The binder covers a largely nonpolar surface on a cupin domain-containing protein from Actinomycetes. Valines, prolines and glycines from the target's strands and loops make up much of this surface, alongside a glutamate-bearing loop and the C-terminal tail.

Target sequence: MTEPEEPPMSRTVLMDVPLAVPAGTERVQARRISMRPGVASGAHVHNCPVVGSIVAGSVVYQVAGEPARMLGPGDVFVEPAGVPVARFDAQDDGAVFLAYFLLRDGEEPAITGVDG

Starting minibinder, 94 residues: GKILVLKLEGGKDVQPVYLKPGEVAKDGKSYEVYLFVPKELLKKYKSPEDLAKKALKEYLKKEKDAKFTDEVLSVEPIYETEYYVLLKIKVKKK

Predicted structure:
Amino acid sequence: MTEPEEPPMSRTVLMDVPLAVPAGTERVQARRISMRPGVASGAHVHNCPVVGSIVAGSVVYQVAGEPARMLGPGDVFVEPAGVPVARFDAQDDGAVFLAYFLLRDGEEPAITGVDG
Amino acid sequence: GKILVLKLEGGKDVQPVYLKPGEVAKDGKSYEVYLFVPKELLKKYKSPEDLAKKALKEYLKKEKDAKFTDEVLSVEPIYETEYYVLLKIKVKKK
């Protein structure tokens, strides 16, 4: 039994979301971030939009007020500036991900906690 | 500053909203504030401005040292999730 031959190149849309960026956004800073097994981010908000993808391991990802999702290798996520993230929690296999921060001139990535 | 979770009434239930106080705007006379609110709650208000004013009033009860008022100058929806929308609000400076 033969499988159809793969095309030499294929493209799959993983995400296509409108993204409002702060005025003056003109830089991208990429980081490779490692989380040990069981590390929980705590509820937080980024000062800038963040786009990322999971390289290894798995993360429970939850925007406040939304259902949680399990992210694994190859999955993508976006965290617009001002959107509260309730969970970004590495699971038993830890997590490694790439995060791309969309920044204004002179800006560095930062997070703010969420108070009840 | 930190994001505050505020509880707003909408119909039968109190629903959480998330308010992040922002930075003074370039005009020096206003602040930009982010408000992340349920879509269903937003439908129960006369306008996004009315919801924003209610949320700002609740925030100001908790944060007496705030540098802005509850006077809404503009509201712009800038992002949405399945159940929530993110509003960018310009408010008058004290």
């Amino acid at each position: 039994m033969t499988e159809p031959e793969e095309p030499p190149m294929s493209r799959t849309v993983l995400m296509d979301v409108p993204l409002a960026v702060p005025a003056g956004t003109e830089r991208v800073q990429a980081r490779r971030i490692s989380m040990r097994p069981g590390v929980a981010s705590g509820a937080h908000v980024h000062n800038c939009p963040v786009v990322g993808s999971i390289v290894a391991g798995s993360v429970v990802y939850q925007v406040a007020g939304e259902p949680a999702r399990m992210l694994g290798p190859g999955d993508v996520f976006v965290e617009p500036a001002g959107v509260p993230v309730a969970r970004f929690d590495a699971q038993d296999d830890g997590a490694v991900f790439l995060a791309y921060f969309l920044l204004r001139d002179g800006e560095e990535p930062a997070i703010t906690g969420v108070d009840g | 500053g930190k994001i505050l979770v505020l509880k707003l009434e909408g119909g039968k239930d109190v629903q959480p909203v998330y308010l992040k106080p922002g930075e003074v705007a370039k005009d020096g006379k206003s602040y930009e504030v982010y408000l992340f609110v349920p879509k269903e709650l937003l439908k129960k208000y006369k306008s996004p401005e009315d919801l924003a004013k209610k949320a700002l009033k609740e925030y100001l009860k908790k944060e007496k040292d705030a540098k802005f008022t509850d006077e809404v100058l503009s509201v712009e929806p800038i992002y949405e999730t399945e159940y929530y929308v993110l509003l960018k609000i310009k408010v008058k400076k004290k």

Every structure here is a prediction, and binding outcomes are inferred from those structures rather than measured. Replacements are always in the binder, and each design is built on and compared with the current lead, initially the starting sequence.

The first design, F36V/Y84H, is predicted to be deleterious. In the lead, binder Phe36 rests against target Val63, Val83 and Pro84, while binder Tyr84 lies against target Gly65. The variant has no reliable modelled placement. Valine may be too short to fill the phenylalanine's space, but the two replacements cannot be judged separately.

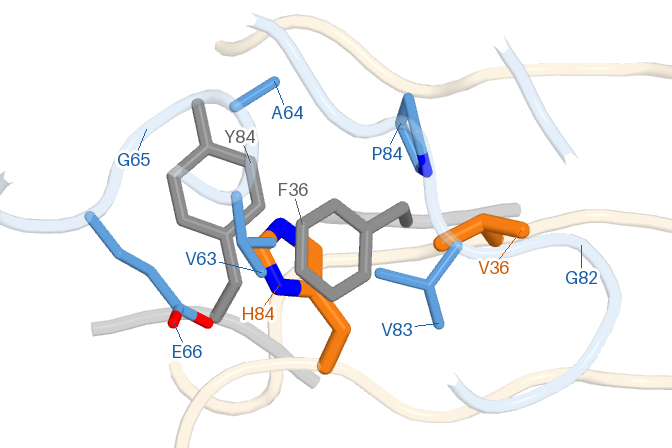
F36V/Y84H near target Val63, Gly65, Val83 and Pro84, with old side chains in gray, new ones in orange and target residues in blue. The close-ups each come from a single predicted structure, whose polar contacts are dashed; some don't hold up in repeat predictions, and the text doesn't count them.

With I3L, computed binding goes down. Ile3, in a binder loop, touches target Val45 and Val114 and forms backbone hydrogen bonds with Gly113 and Asp115. Leucine's contacts are uncertain, but it matches isoleucine in size, which suggests that branching close to the backbone matters here.

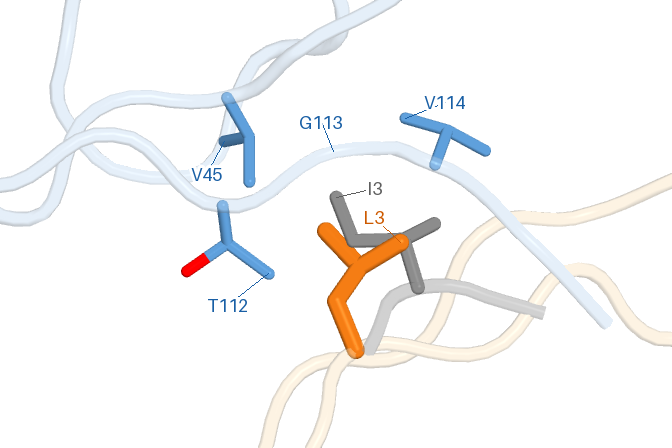
I3L beside target Val45, Gly113 and Val114.

Y79G also lowers computed binding. Tyr79, on the binder's fourth strand, covers target Pro80 and Val83. The variant cannot be placed with confidence, plausibly because glycine has no side chain to offer this nonpolar patch.

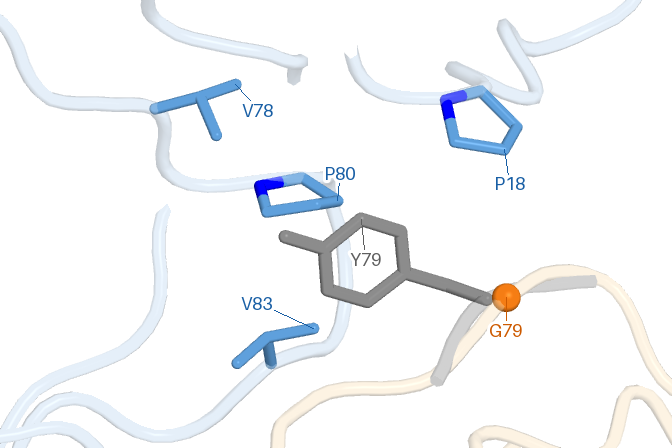
Y79G, overlaid on the lead's pose, near target Pro80 and Val83.

The pair L4F/Y83M is predicted to be deleterious. Binder Leu4 ordinarily touches target Asp115, and binder Tyr83 lies against target Glu66 and Pro67. Aromatic rings often sit well on proline, so losing this one may contribute, although the new interface is unresolved.

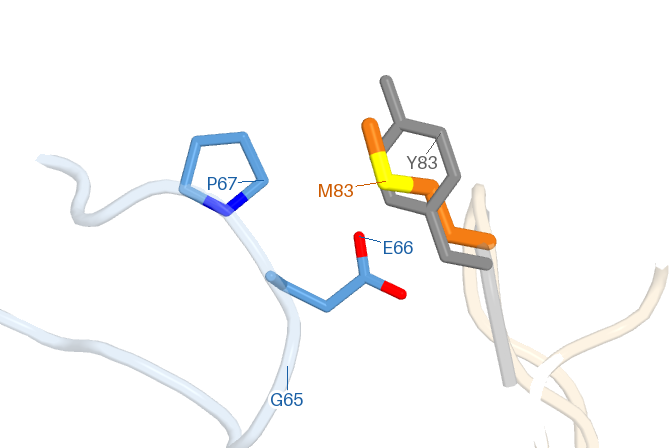
Y83M beside target Glu66 and Pro67.

With T81L, computed binding goes up sharply. Thr81, in the loop between the binder's fourth and fifth strands, hydrogen-bonds to target Glu66. Leucine gives up that bond but still touches Glu66 and also reaches target Val63, so burying nonpolar surface appears to repay the loss. Elsewhere, binder Glu23 gains a salt bridge to target Arg104, and binder Phe36 loses contact with target Val83. This design becomes the current lead.

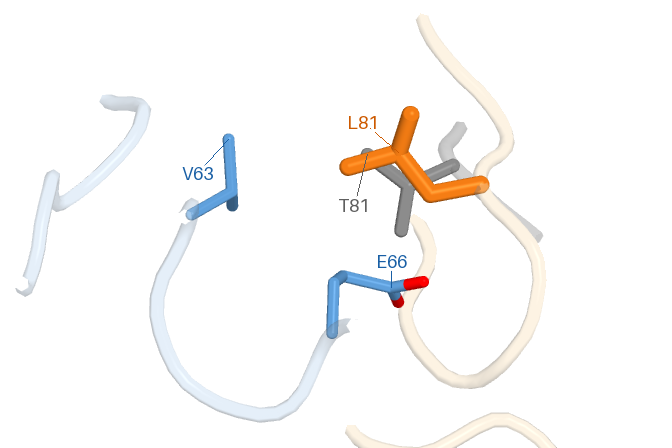
T81L with target Val63 and Glu66.

L81R/Y84I sends computed binding down steeply. Arginine puts a charge where leucine meets target Val63, and isoleucine removes the binder's ring beside target Gly65. Either could disturb the fit, and no dependable model of the complex emerges to distinguish them.

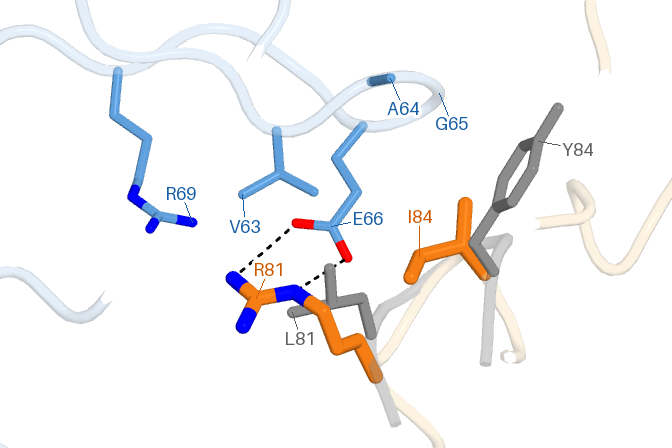
L81R/Y84I near target Val63, Gly65 and Glu66.

I3V/V5K is predicted to be beneficial. Binder Val3 keeps isoleucine's contacts with target Val45 and Val114, adding Thr112 and a backbone hydrogen bond to Asp115. On the binder's first strand, Val5 only grazes target Val114 in the lead, whereas Lys5 pairs its backbone with Asp115 and touches Gly116. Closer backbone pairing with the target's tail is a likely explanation, though neither replacement can take sole credit. Both are carried into the new lead.

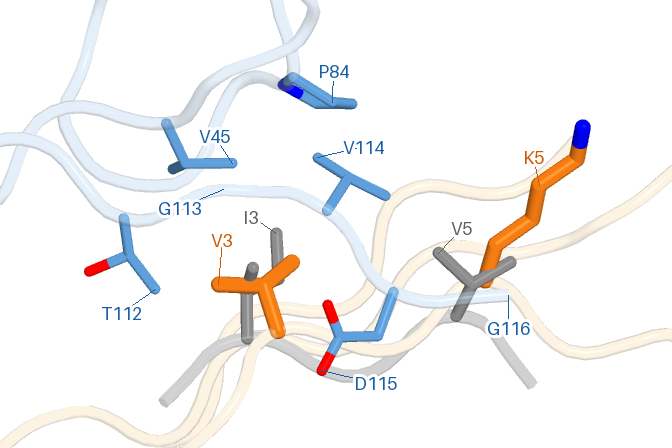
I3V/V5K along target Val45, Thr112, Val114, Asp115 and Gly116.

For L4T/Y79M, the predicted effect is strongly deleterious. Binder Thr4 makes no lasting contact where leucine touches target Asp115. Binder Met79 keeps target Pro80 but loses Val83. Coverage thins at both sites, and both may contribute.

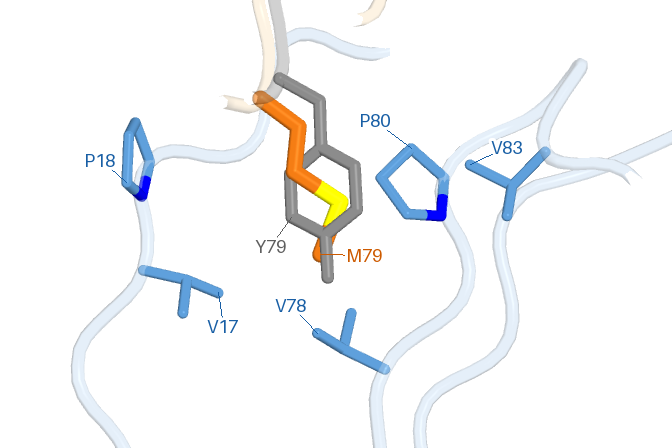
Y79M near target Pro80 and Val83.

L81H/E82N brings a large drop in computed binding. Binder Glu82 sits close to target Glu66, so a neutral asparagine might be expected to ease repulsion. Any such relief may be outweighed by placing polar histidine next to target Val63, but the variant's position is too uncertain to tell.

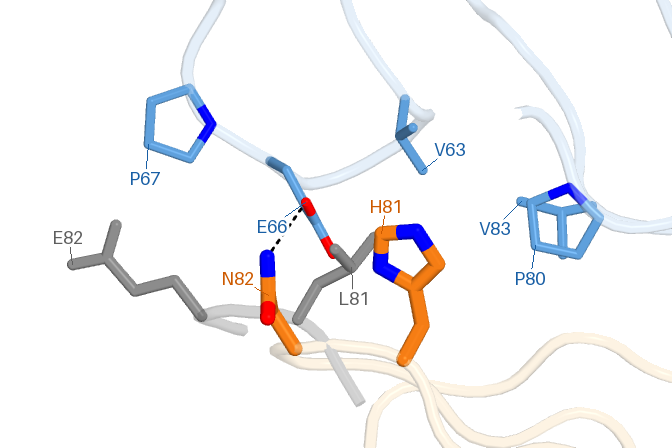
L81H/E82N around target Val63 and Glu66.

Y34F/Y79R is predicted to be highly deleterious. Binder Tyr34, which touches target Ala81 and Gly82, loses only its hydroxyl, while position 79 trades a ring for a flexible, charged chain beside target Pro80 and Val83. The latter seems the harsher change, though no trustworthy structure confirms it.

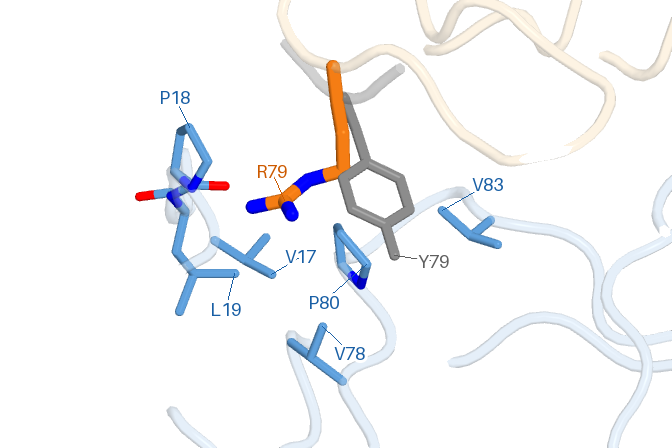
Y79R, superimposed on the lead's pose, near target Pro80 and Val83.

With V3F/F36L, computed binding falls a long way. A bulky ring replaces the binder valine nestled among target Val45, Thr112 and Val114, and the binder's ring against target Val63 and Pro84 is removed. The new contacts are unknown, so crowding at one site and underfilling at the other remain conjectures.

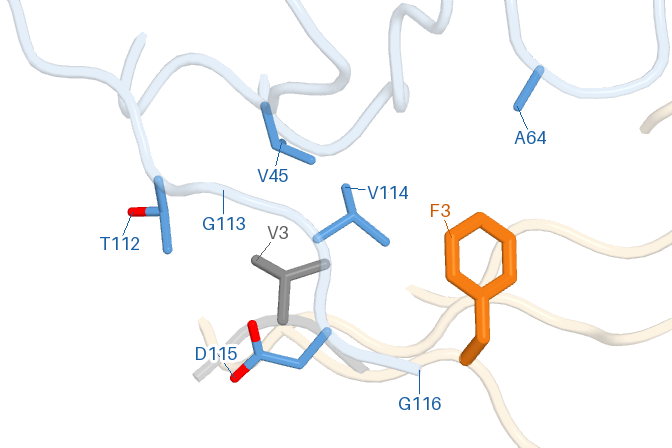
V3F, laid onto the lead's pose, among target Val45, Thr112 and Val114.

I78V/Y79A lowers computed binding. Binder Val78 touches target Ala20 just as isoleucine does, but binder Ala79 scarcely reaches target Pro80 and loses Val83. The contacts point toward the missing ring, in keeping with Y79G.

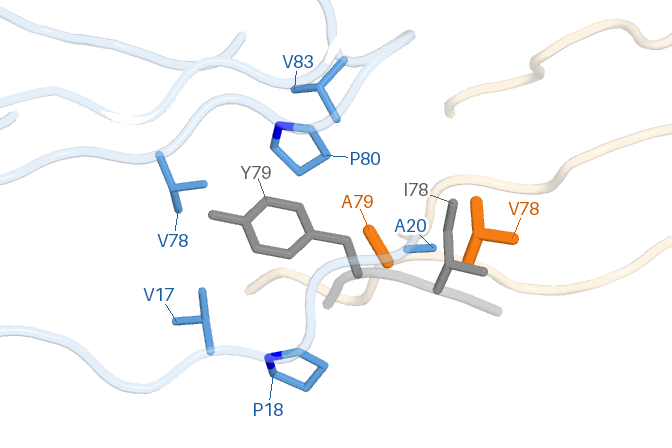
I78V/Y79A near target Ala20, Pro80 and Val83.

The prediction for F36W/L86E is strongly deleterious. Tryptophan adds bulk where binder Phe36 meets target Val63 and Pro84. On the binder's fifth strand, glutamate brings a charge to the contact with target Gly82. Both could be hard to accommodate, and the model settles on no convincing arrangement.

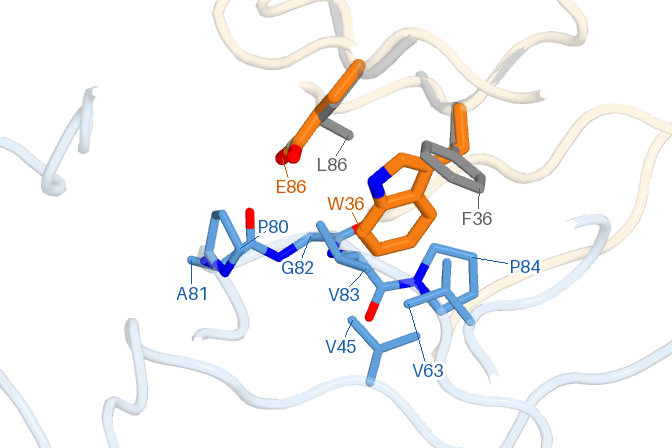
F36W/L86E, overlaid on the lead's pose, near target Val63, Gly82 and Pro84.

With V3Y/Y83K, computed binding goes down sharply. Binder Tyr3 loses target Thr112 but reaches Pro84 and adds hydrogen bonds to Gly82 and Gly113. Binder Lys83 keeps the backbone hydrogen bond to target Glu66 without the tyrosine's packing against Glu66 and Pro67, and binder Tyr34 loses target Ala81 and Gly82. The added contacts apparently fail to compensate for the lost ones.

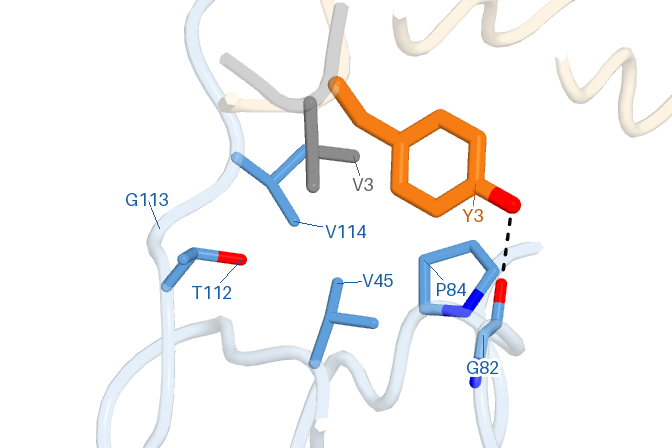
V3Y among target Val45, Gly82, Pro84 and Val114.

Y79L is predicted to be severely deleterious, and its placement on the target is unreliable. Leucine is hydrophobic, so nonpolar character alone seems insufficient against target Pro80 and Val83. Tyrosine's broad, flat ring probably supplies a shape and reach that leucine lacks.

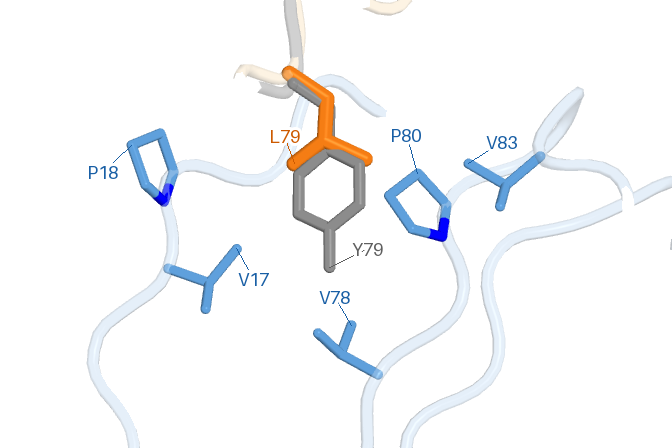
Y79L, superimposed on the lead's pose, beside target Val78, Pro80 and Val83.

E23W/F36M greatly reduces computed binding. On the binder's second strand, Trp23 touches target Pro22, Asn47, Ala81 and Arg104 but forfeits glutamate's salt bridge to Arg104. Binder Met36 retains target Pro84 and loses Val63. The missing charge pair, the missing ring or both may be responsible.

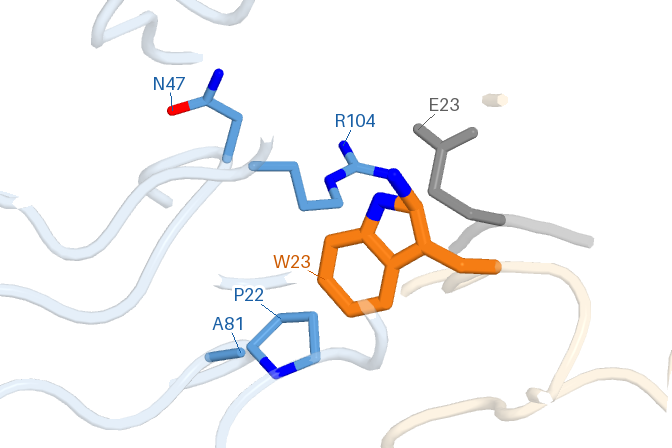
E23W near target Pro22, Asn47, Ala81 and Arg104.

With K20S/K88Y, computed binding goes up. Binder Lys20 rests on target Val45, which serine only brushes. On the binder's fifth strand, Lys88 has no stable partner, whereas Tyr88 lies against target Val21. Binder Ile78 also shifts from target Ala20 to Val21, and binder Glu32 gains a salt bridge to target Arg104. Covering Val21 may explain the gain, although the replacements are not tested apart. Both are kept.

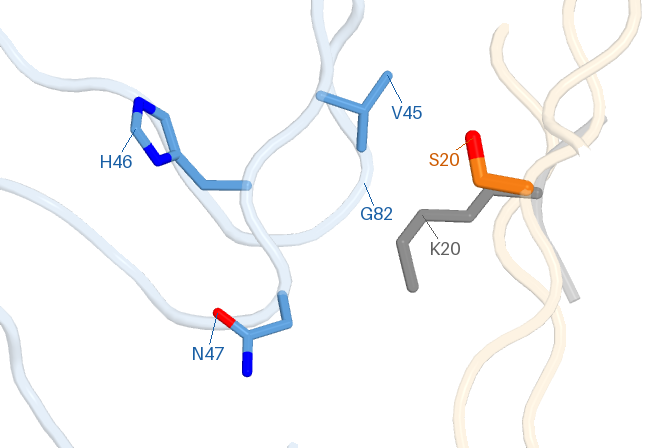
K20S beside target Val45 and Gly82.

The best design overall is therefore I3V/V5K/K20S/T81L/K88Y. Its computed binding is far above that of the start, and its interface is predicted with confidence.

Final sequence: GKVLKLKLEGGKDVQPVYLSPGEVAKDGKSYEVYLFVPKELLKKYKSPEDLAKKALKEYLKKEKDAKFTDEVLSVEPIYELEYYVLLYIKVKKK

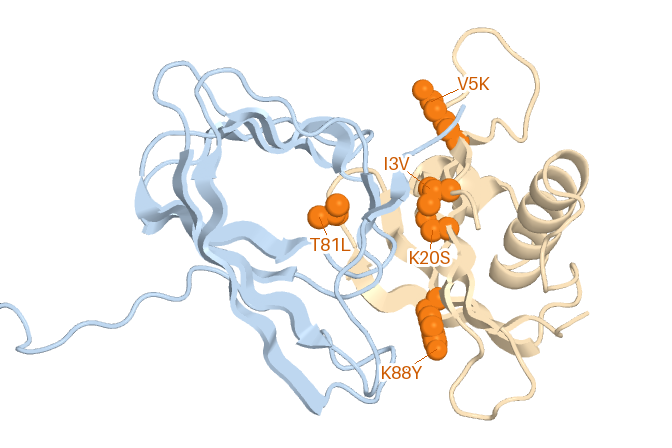
The final complex, with the target in pale blue, the binder in pale orange and side chains that differ from the start as orange spheres.

Against this target, the predictions favor well-fitted nonpolar side chains supported by backbone hydrogen bonds. The clearest preferences, each backed by single replacements, are leucine at binder position 81 against target Val63, tyrosine at 79 over target Pro80 and Val83, and a β-branched residue at 3 beside target Val45 and Val114. The backbones of binder Val3 and Lys5 pair with target Asp115, and binder residues 82 to 84 form backbone hydrogen bonds with target Glu66.

Paired replacements give more tentative support to aromatic rings at binder positions 36, 83, 84 and 88, with phenylalanine at 36, and to a glutamate within reach of target Arg104. The predictions argue against removing the ring at 79 and, less directly, against large rings at 3 or polar and charged side chains at 81 and 86.